# Side-chain changes at a nanobody interface with a cyclophilin-like protein

The target is a cyclophilin-like domain-containing protein from Uliginosibacterium, and the sequence used may represent a single domain.

Target sequence: MKIRLLIHGQVIPATLYDNSSARDFYTMLPLTLALEDYAATEKIGYPPRKLDTTAAPEGHAPAVGDITYYAPWGNLALFHKGFRYSSGLVSLGKIESGVELLRLSGKVAVVVERVE

Starting nanobody (VHH): QVQLQESGGGLVQAGGSLRLSCTTSGFTSKRTFDSWFRQAPGEEREFVGAINWSGDFTDYADSVEGRFTISRDNAKNTFYLQMNSLKTEDTAVYYCARYRGYRDYRETTGENAVWGQGTQVTVSS

Co-folded model of the target and the binder:
Amino acid sequence: MKIRLLIHGQVIPATLYDNSSARDFYTMLPLTLALEDYAATEKIGYPPRKLDTTAAPEGHAPAVGDITYYAPWGNLALFHKGFRYSSGLVSLGKIESGVELLRLSGKVAVVVERVE
Amino acid sequence: QVQLQESGGGLVQAGGSLRLSCTTSGFTSKRTFDSWFRQAPGEEREFVGAINWSGDFTDYADSVEGRFTISRDNAKNTFYLQMNSLKTEDTAVYYCARYRGYRDYRETTGENAVWGQGTQVTVSS
């Protein structure tokens, strides 16, 4: 499933995987999210509701460009640096290009929308 | 400053059950993990289990999974450790801990958590 992230008019192309949590996220698009820094590894933002993670694997080891959902806090997490395996982290998709735009420090609004 | 206090420790026979409580002085936020740890004499402190702020996520050490259950009551600012099928190996001082804005709820060093004072659990044969 193709999506894009818009940050200050810059387009970040991304792909969601074919899994139940990613499809649940896709159903709520378009979204505007307030992103903030966490742990110098990721930007996080809170969708308007929790995702369905009942079929998700126990956890995930994130890599650069990963689009994920952290079930214990209920936030989207967009990784711009790898991190260790995390229980409760659900892989939703990946950023195809432009991940460097997430490395700029500070809070930023993002628009997440379907492509097609 | 958040303060934590454990209660409910005591002496129990092997195969028995005990429920610990941890009462907190501060509110629970979305980035909160509340954990239980234990330490037997001469041993390192070890992770027992954790719960998120809403109670819909829990995680347990392999040694207690299936026997221990963590729950919470946010109206009472309290989370619990239900210990069933107790073994003599479960004898320890049990500590509750709160992590705020920190995802490594298994960490034993204590630098990123606020800790309770501990409550003794003794399991007799």
């Amino acid at each position: 499933m193709k999506i894009r992230l818009l940050i200050h008019g810059q387009v970040i192309p991304a792909t969601l995987y074919d899994n139940s949590s990613a499809r649940d996220f896709y159903t709520m698009l378009p979204l505007t999210l307030a992103l903030e820094d966490y742990a110098a590894t990721e930007k996080i933002g809170y969708p308007p509701r929790k995702l369905d993670t009942t079929a998700a694997p126990e956890g995930h080891a994130p890599a650069v460009g990963d689009i994920t959902y952290y079930a214990p806090w209920g936030n989207l997490a967009l990784f711009h640096k790898g991190f260790r395996y995390s229980s409760g982290l659900v892989s939703l998709g990946k950023i195809e290009s432009g991940v460097e735009l997430l490395r700029l420090s500070g809070k930023v609004a993002v628009v997440v929308e379907r492509v097609e | 400053q958040v303060q934590l206090q454990e209660s409910g420790g005591g002496l129990v026979q092997a195969g028995g059950s005990l429920r610990l409580s941890c009462t907190t002085s501060g509110f629970t936020s979305k980035r909160t993990f509340d954990s239980w740890f234990r330490q037997a004499p001469g041993e390192e402190r070890e992770f027992v289990g954790a719960i998120n702020w809403s109670g819909d996520f829990t995680d347990y050490a392999d040694s207690v999974e299936g026997r221990f259950t963590i729950s919470r009551d946010n109206a009472k600012n309290t989370f619990y450790l239900q210990m069933n099928s107790l073994k003599t190996e479960d004898t320890a001082v049990y500590y509750c801990a709160r992590y705020r804005g920190y995802r490594d709820y298994r960490e034993t060093t204590g630098e990123n958590a606020v800790w309770g004072q501990g409550t003794q659990v003794t399991v007799s044969s």

The site spans strands and loops. On the target, Y38, Y46, Y70, P72, W73, F79 and F83 offer rings for packing, while E36, E42, K50 and R84 carry charge. All structures and outcomes described here are computed predictions, and none has been tested by experiment.

Each candidate is built from the best design so far, called the working design, and compared with it. Numbering runs sequentially along each chain and follows no antibody scheme. Target residues are labeled as such, and all others belong to the binder.

## CDR2 and the target's P72 loop

The first candidate combines F57Y and Y102I. F57 in CDR2 rests against target P72, S87 and G88, while Y102 in CDR3 only grazes target Y38 and W73. Predicted engagement with the target remains about steady, so neither change is kept. Y57 still meets target P72 and G88 and forms a hydrogen bond to target S87, and I102 stays peripheral. The new bond may do little more than replace one to water.

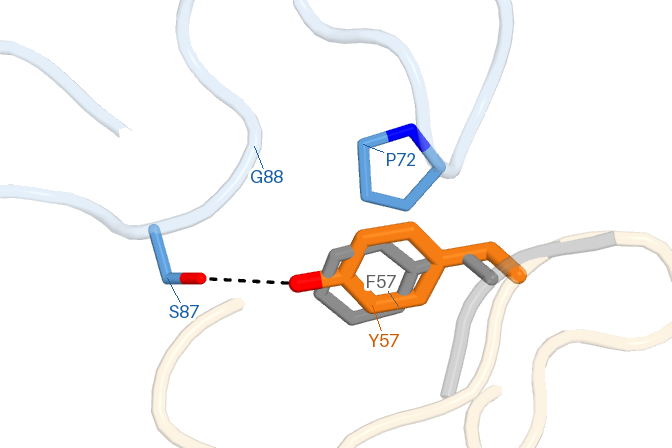
F57Y is shown beside target P72, S87 and G88, with the old side chain gray, the new one orange and target residues blue. Here and below, any dashes link polar atoms that lie close in one sampled model; the text counts only contacts that most of the models share.

## CDR1 and CDR2 around target Y46, K50 and W73

The next changes are K30R and S54D. K30 in CDR1 lightly brushes target Y46, P72 and W73, and S54 in CDR2 hydrogen-bonds to target K50. This candidate's modeled affinity is higher, and it becomes the working design. R30 lies against target Y46, D54 forms a salt bridge with target K50, and R103 gains contact with target F83. Arginine's flat guanidinium group suits an aromatic neighbor and aspartate complements lysine, so either change could be responsible.

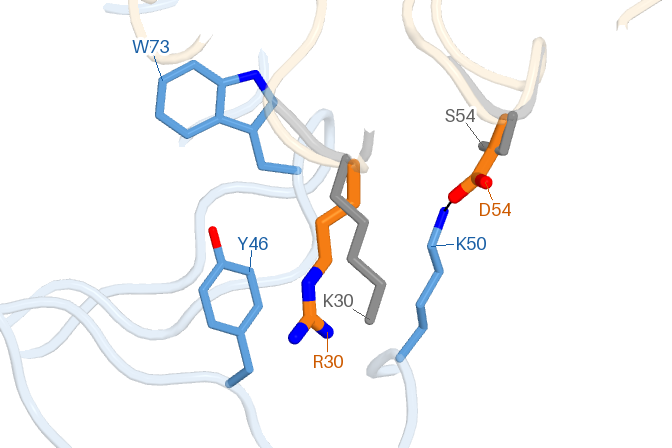
K30R and S54D are shown with target Y46, K50 and W73.

R31V is paired with F57S. R31 forms a salt bridge with target E36 and leans on target Y46 and W73, while F57 contacts target P72 and S87. According to the structural model, the pair greatly decreases binding, and it is discarded. The candidate has no reliable placement on the target. Shortening both side chains probably removes packing along with the charge pair.

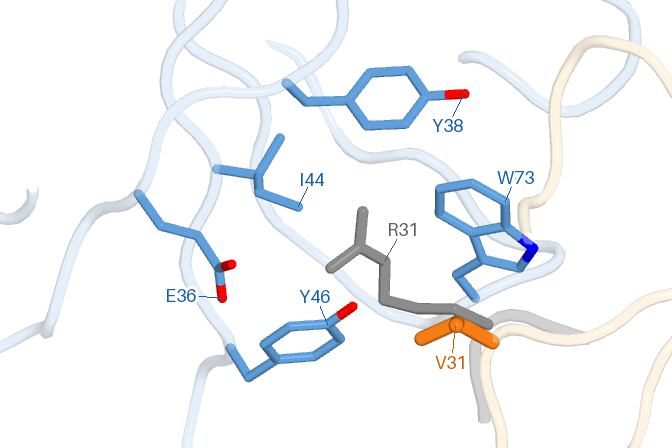
R31V is shown near target E36, Y38, Y46 and W73, with the candidate laid onto the earlier design's pose.

## CDR3 and the target's aromatic surface

Another candidate carries R31M, F33M and R103L. R31 pairs with target E36, and F33 covers target Y70, P72 and W73. R103 lies among target Y38, Y70, W73 and F83, hydrogen-bonds to target T41 and, through its backbone, Y38, and forms a salt bridge with target E42. Modeling suggests a large loss of affinity, so the working design stands. No dependable bound arrangement emerges. Methionine and leucine cannot replace the arginines' charge pairing, a plausible cause that cannot be separated from the loss of the F33 ring.

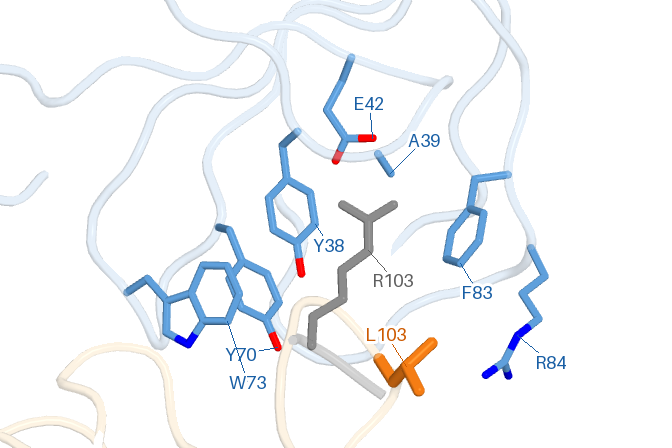
R103L is shown among target Y38, E42, Y70, W73 and F83.

T28A, Y99T and Y102I are introduced together. T28 and Y99 have no consistent contact with the target, and Y102 skims target Y38 and W73. With these changes, the binder is expected to bind more tightly, and all three are carried forward. The new residues touch the target no more than the old ones, although F57 now reaches target G88. The contacts do not clearly explain the gain.

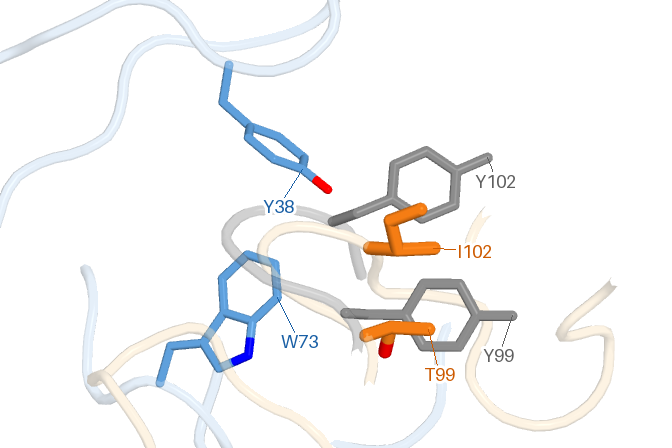
Y102I and Y99T are shown with target Y38 and W73.

## The binder face around target P72

F33V and F57V replace two rings with small branched side chains. F33 sits against target Y70, P72 and W73, and F57 against target P72 and G88. Predicted engagement fades sharply, and the changes are dropped. The model cannot place this candidate with confidence. Valines may be too short to enclose the target's proline.

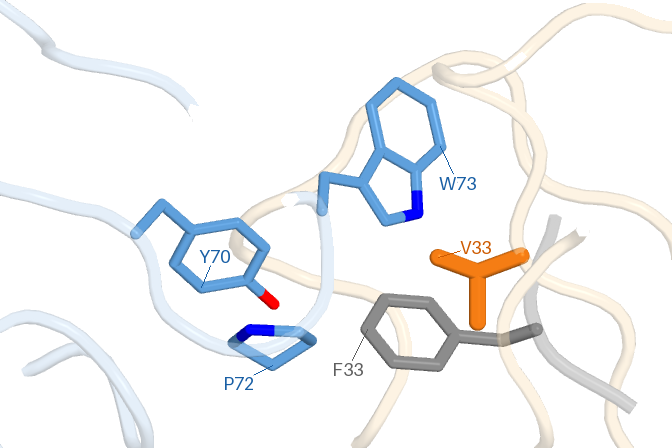
F33V is shown beside target Y70, P72 and W73.

F33Y and F57T alter the same phenylalanines flanking target P72, while I102Y restores tyrosine at a glancing contact with target Y38 and W73. Computed affinity is much lower than that of the working design, which is retained. Y33 hydrogen-bonds to target Y70 and still meets target P72 and W73, but T57 reaches only target P72. The G101 backbone loses its hydrogen bond to target Y38, and D59 no longer sits near the like-charged target E58. The lost contacts may outweigh the new bond and the relieved repulsion, though no single change can be blamed.

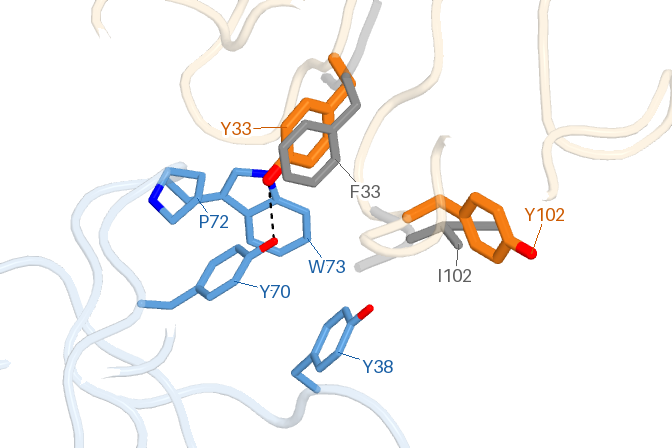
F33Y and I102Y are shown with target Y38, Y70, P72 and W73.

The next candidate combines R31P, N52G and D56R. In the working design, R31 rests on target Y38 and W73, N52 touches target P72 and hydrogen-bonds to its backbone, and D56 forms a salt bridge with target K50. According to the structural model, binding decreases greatly, and the candidate is set aside. Its position on the target is uncertain. Each change has a plausible cost: proline constrains the backbone, glycine removes a hydrogen-bonding side chain, and arginine brings positive charge toward a lysine.

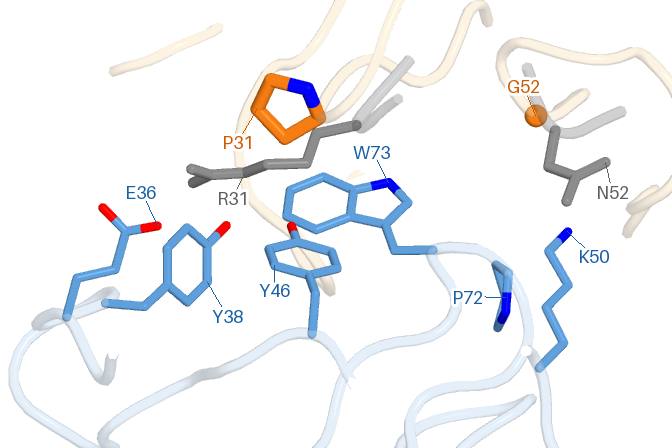
R31P and N52G are shown with target E36, Y38, Y46, K50, P72 and W73.

F33L is then combined with F57Y. F33 spans target Y70, P72 and W73, and F57 meets target P72 and G88. Modeling suggests that the binder gains affinity, and both changes enter the working design. L33 contacts only target P72, while Y57 extends its packing to target A71. Elsewhere, D56 settles against target K50, and R103 adds contact with target F79 and a backbone hydrogen bond to target Y70. The smaller leucine may let CDR3 seat more closely. F57Y appeared earlier in a neutral candidate, but that different background leaves the credit here unresolved.

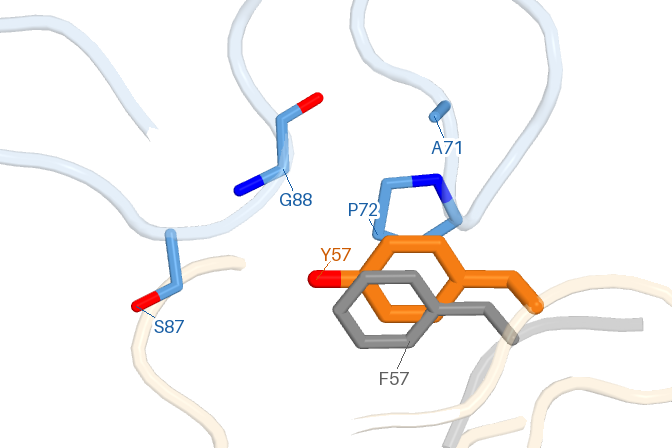
F57Y is shown beside target A71, P72, S87 and G88.

## Charged CDR positions and their neighbors

R103M and E107M remove two CDR3 charges. R103 forms a salt bridge with target E42, nestles among target Y38, Y70, F79 and F83, and makes backbone hydrogen bonds to those tyrosines. E107 pairs with target R84. The binder is expected to bind less tightly, so neither change is kept. M103 only grazes target Y70 and S86, M107 has no stable contact, and D104 leaves target F83. Hydrophobic length apparently cannot substitute for the charge pairs.

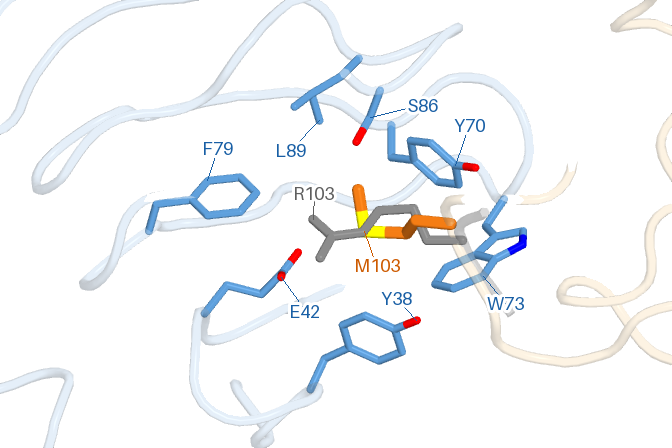
R103M is shown with target Y38, E42, Y70, F79 and S86.

R30L and R106Y replace two other arginines. R30 lies on target Y46 and hydrogen-bonds to the backbone of target W73, while R106 hydrogen-bonds to target S87. Modeled engagement falls steeply, and the working design is unchanged. L30 and Y106 pack against target Y46 and S87, respectively, but the hydrogen bonds disappear. This suggests that polar bonding or charge matters at one or both positions.

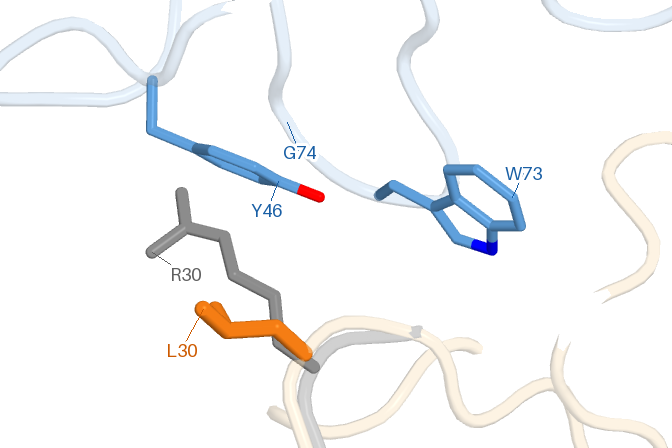
R30L is shown beside target Y46, W73 and G74.

R103Y is next paired with R106Y, replacing the arginine that reaches target E42 amid the aromatic residues and the one bonded to target S87. Predicted affinity is far below that of the working design, and the pair is discarded. Y103 finds no lasting contact, and D104 loses target F83. Y106 touches target S87 and makes a backbone hydrogen bond to target Y70, which probably cannot offset the loss of the R103 network.

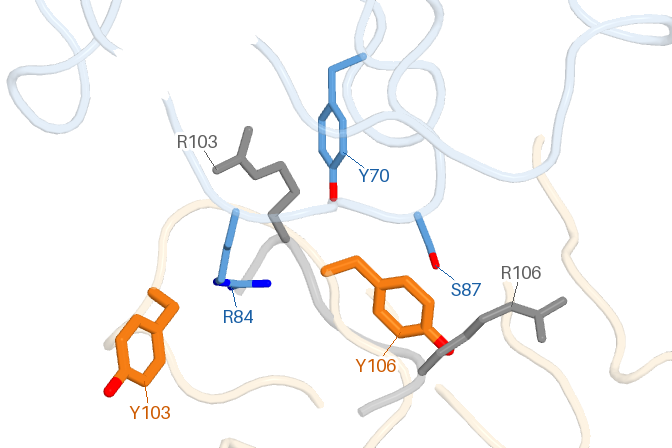
R103Y and R106Y are shown near target Y70, R84 and S87, with the old binder laid onto the new pose.

Another candidate carries R30E, L33I and Y57K. R30 engages target Y46 and W73, L33 touches target P72, and Y57 covers target A71, P72 and G88. According to the structural model, these changes greatly reduce binding, and none is retained. No trustworthy bound structure results. Charge reversal at 30, branching near the backbone at 33 and loss of the ring at 57 could each contribute.

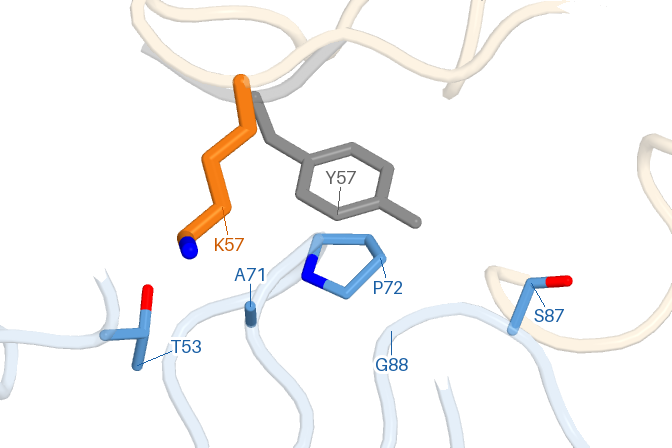
Y57K is shown near target A71, P72, S87 and G88, with the candidate laid onto the earlier design's pose.

D54L is combined with Y105H. D54 forms a salt bridge with target K50, whereas Y105 only brushes target Y70, P72 and S87. Modeling suggests that the binder loses affinity, so the working design stays. L54 makes no consistent contact, H105 and R106 rest against target S87, and D104 loses target F83. The missing salt bridge is a likely cause, consistent with the earlier gain when D54 arrived alongside R30.

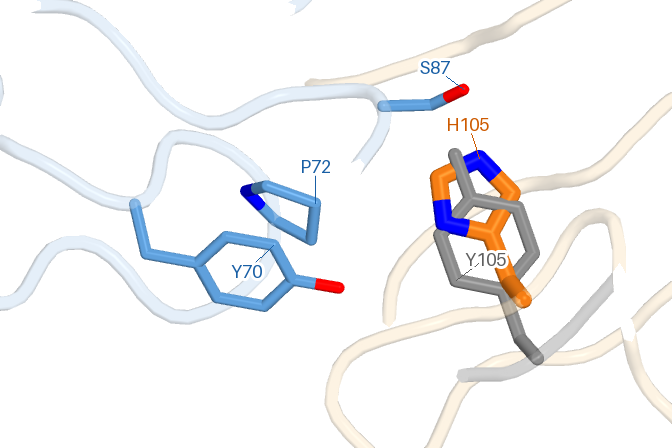
Y105H is shown beside target Y70, P72 and S87.

G101L, I102W and R103L alter a continuous stretch of CDR3. The G101 backbone hydrogen-bonds to target Y38, I102 skims target Y38 and W73, and R103 engages target E42 and the surrounding rings. The binder is expected to bind much less tightly, and the changes are dropped. W102 lies against target Y38, but L101 and L103 merely graze target W73 and R84, respectively. Y57 loses target G88, D104 trades target F83 for a hydrogen bond to target S87, and R106 meets target E58 and S87. These shifts suggest that the interface rearranges without recovering the hold provided by G101 and R103.

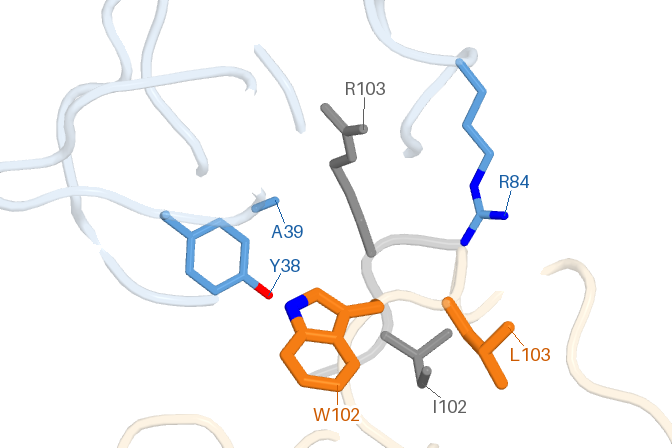
R103L and I102W are shown near target Y38, A39 and R84, with the old binder laid onto the new pose.

## The whole interface

The best design overall is the working design established by F33L and F57Y, which also carries T28A, K30R, S54D, Y99T and Y102I. Its predicted binding is far better than that of the starting nanobody, and its interface is modeled with confidence.

Final sequence: QVQLQESGGGLVQAGGSLRLSCTTSGFASRRTLDSWFRQAPGEEREFVGAINWDGDYTDYADSVEGRFTISRDNAKNTFYLQMNSLKTEDTAVYYCARTRGIRDYRETTGENAVWGQGTQVTVSS

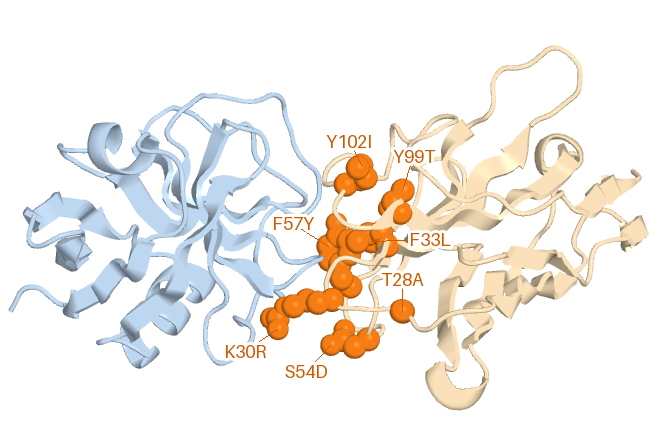
The final complex is shown with the target pale blue, the binder pale orange and side chains that differ from the start as orange spheres.

The predictions favor a binder that packs around target P72 and matches the surrounding charges. Leucine at 33 and tyrosine at 57 together suit the proline, with N52 bonding to its backbone. Arginine is favored at 103, where it joins aromatic packing to a salt bridge with target E42, and at 30 and 31, beside target Y46, W73 and E36. Acidic residues at 54 and 56 complement target K50, and those at 104 and 107 complement target R84. G101 and R106 supply hydrogen bonds to target Y38 and S87.

The predictions disfavor combinations that exchange these charged residues for hydrophobic or opposite-charged ones, remove the ring at 57, or put valine or isoleucine at 33. Because every candidate carries several changes, these position-level preferences remain inferences.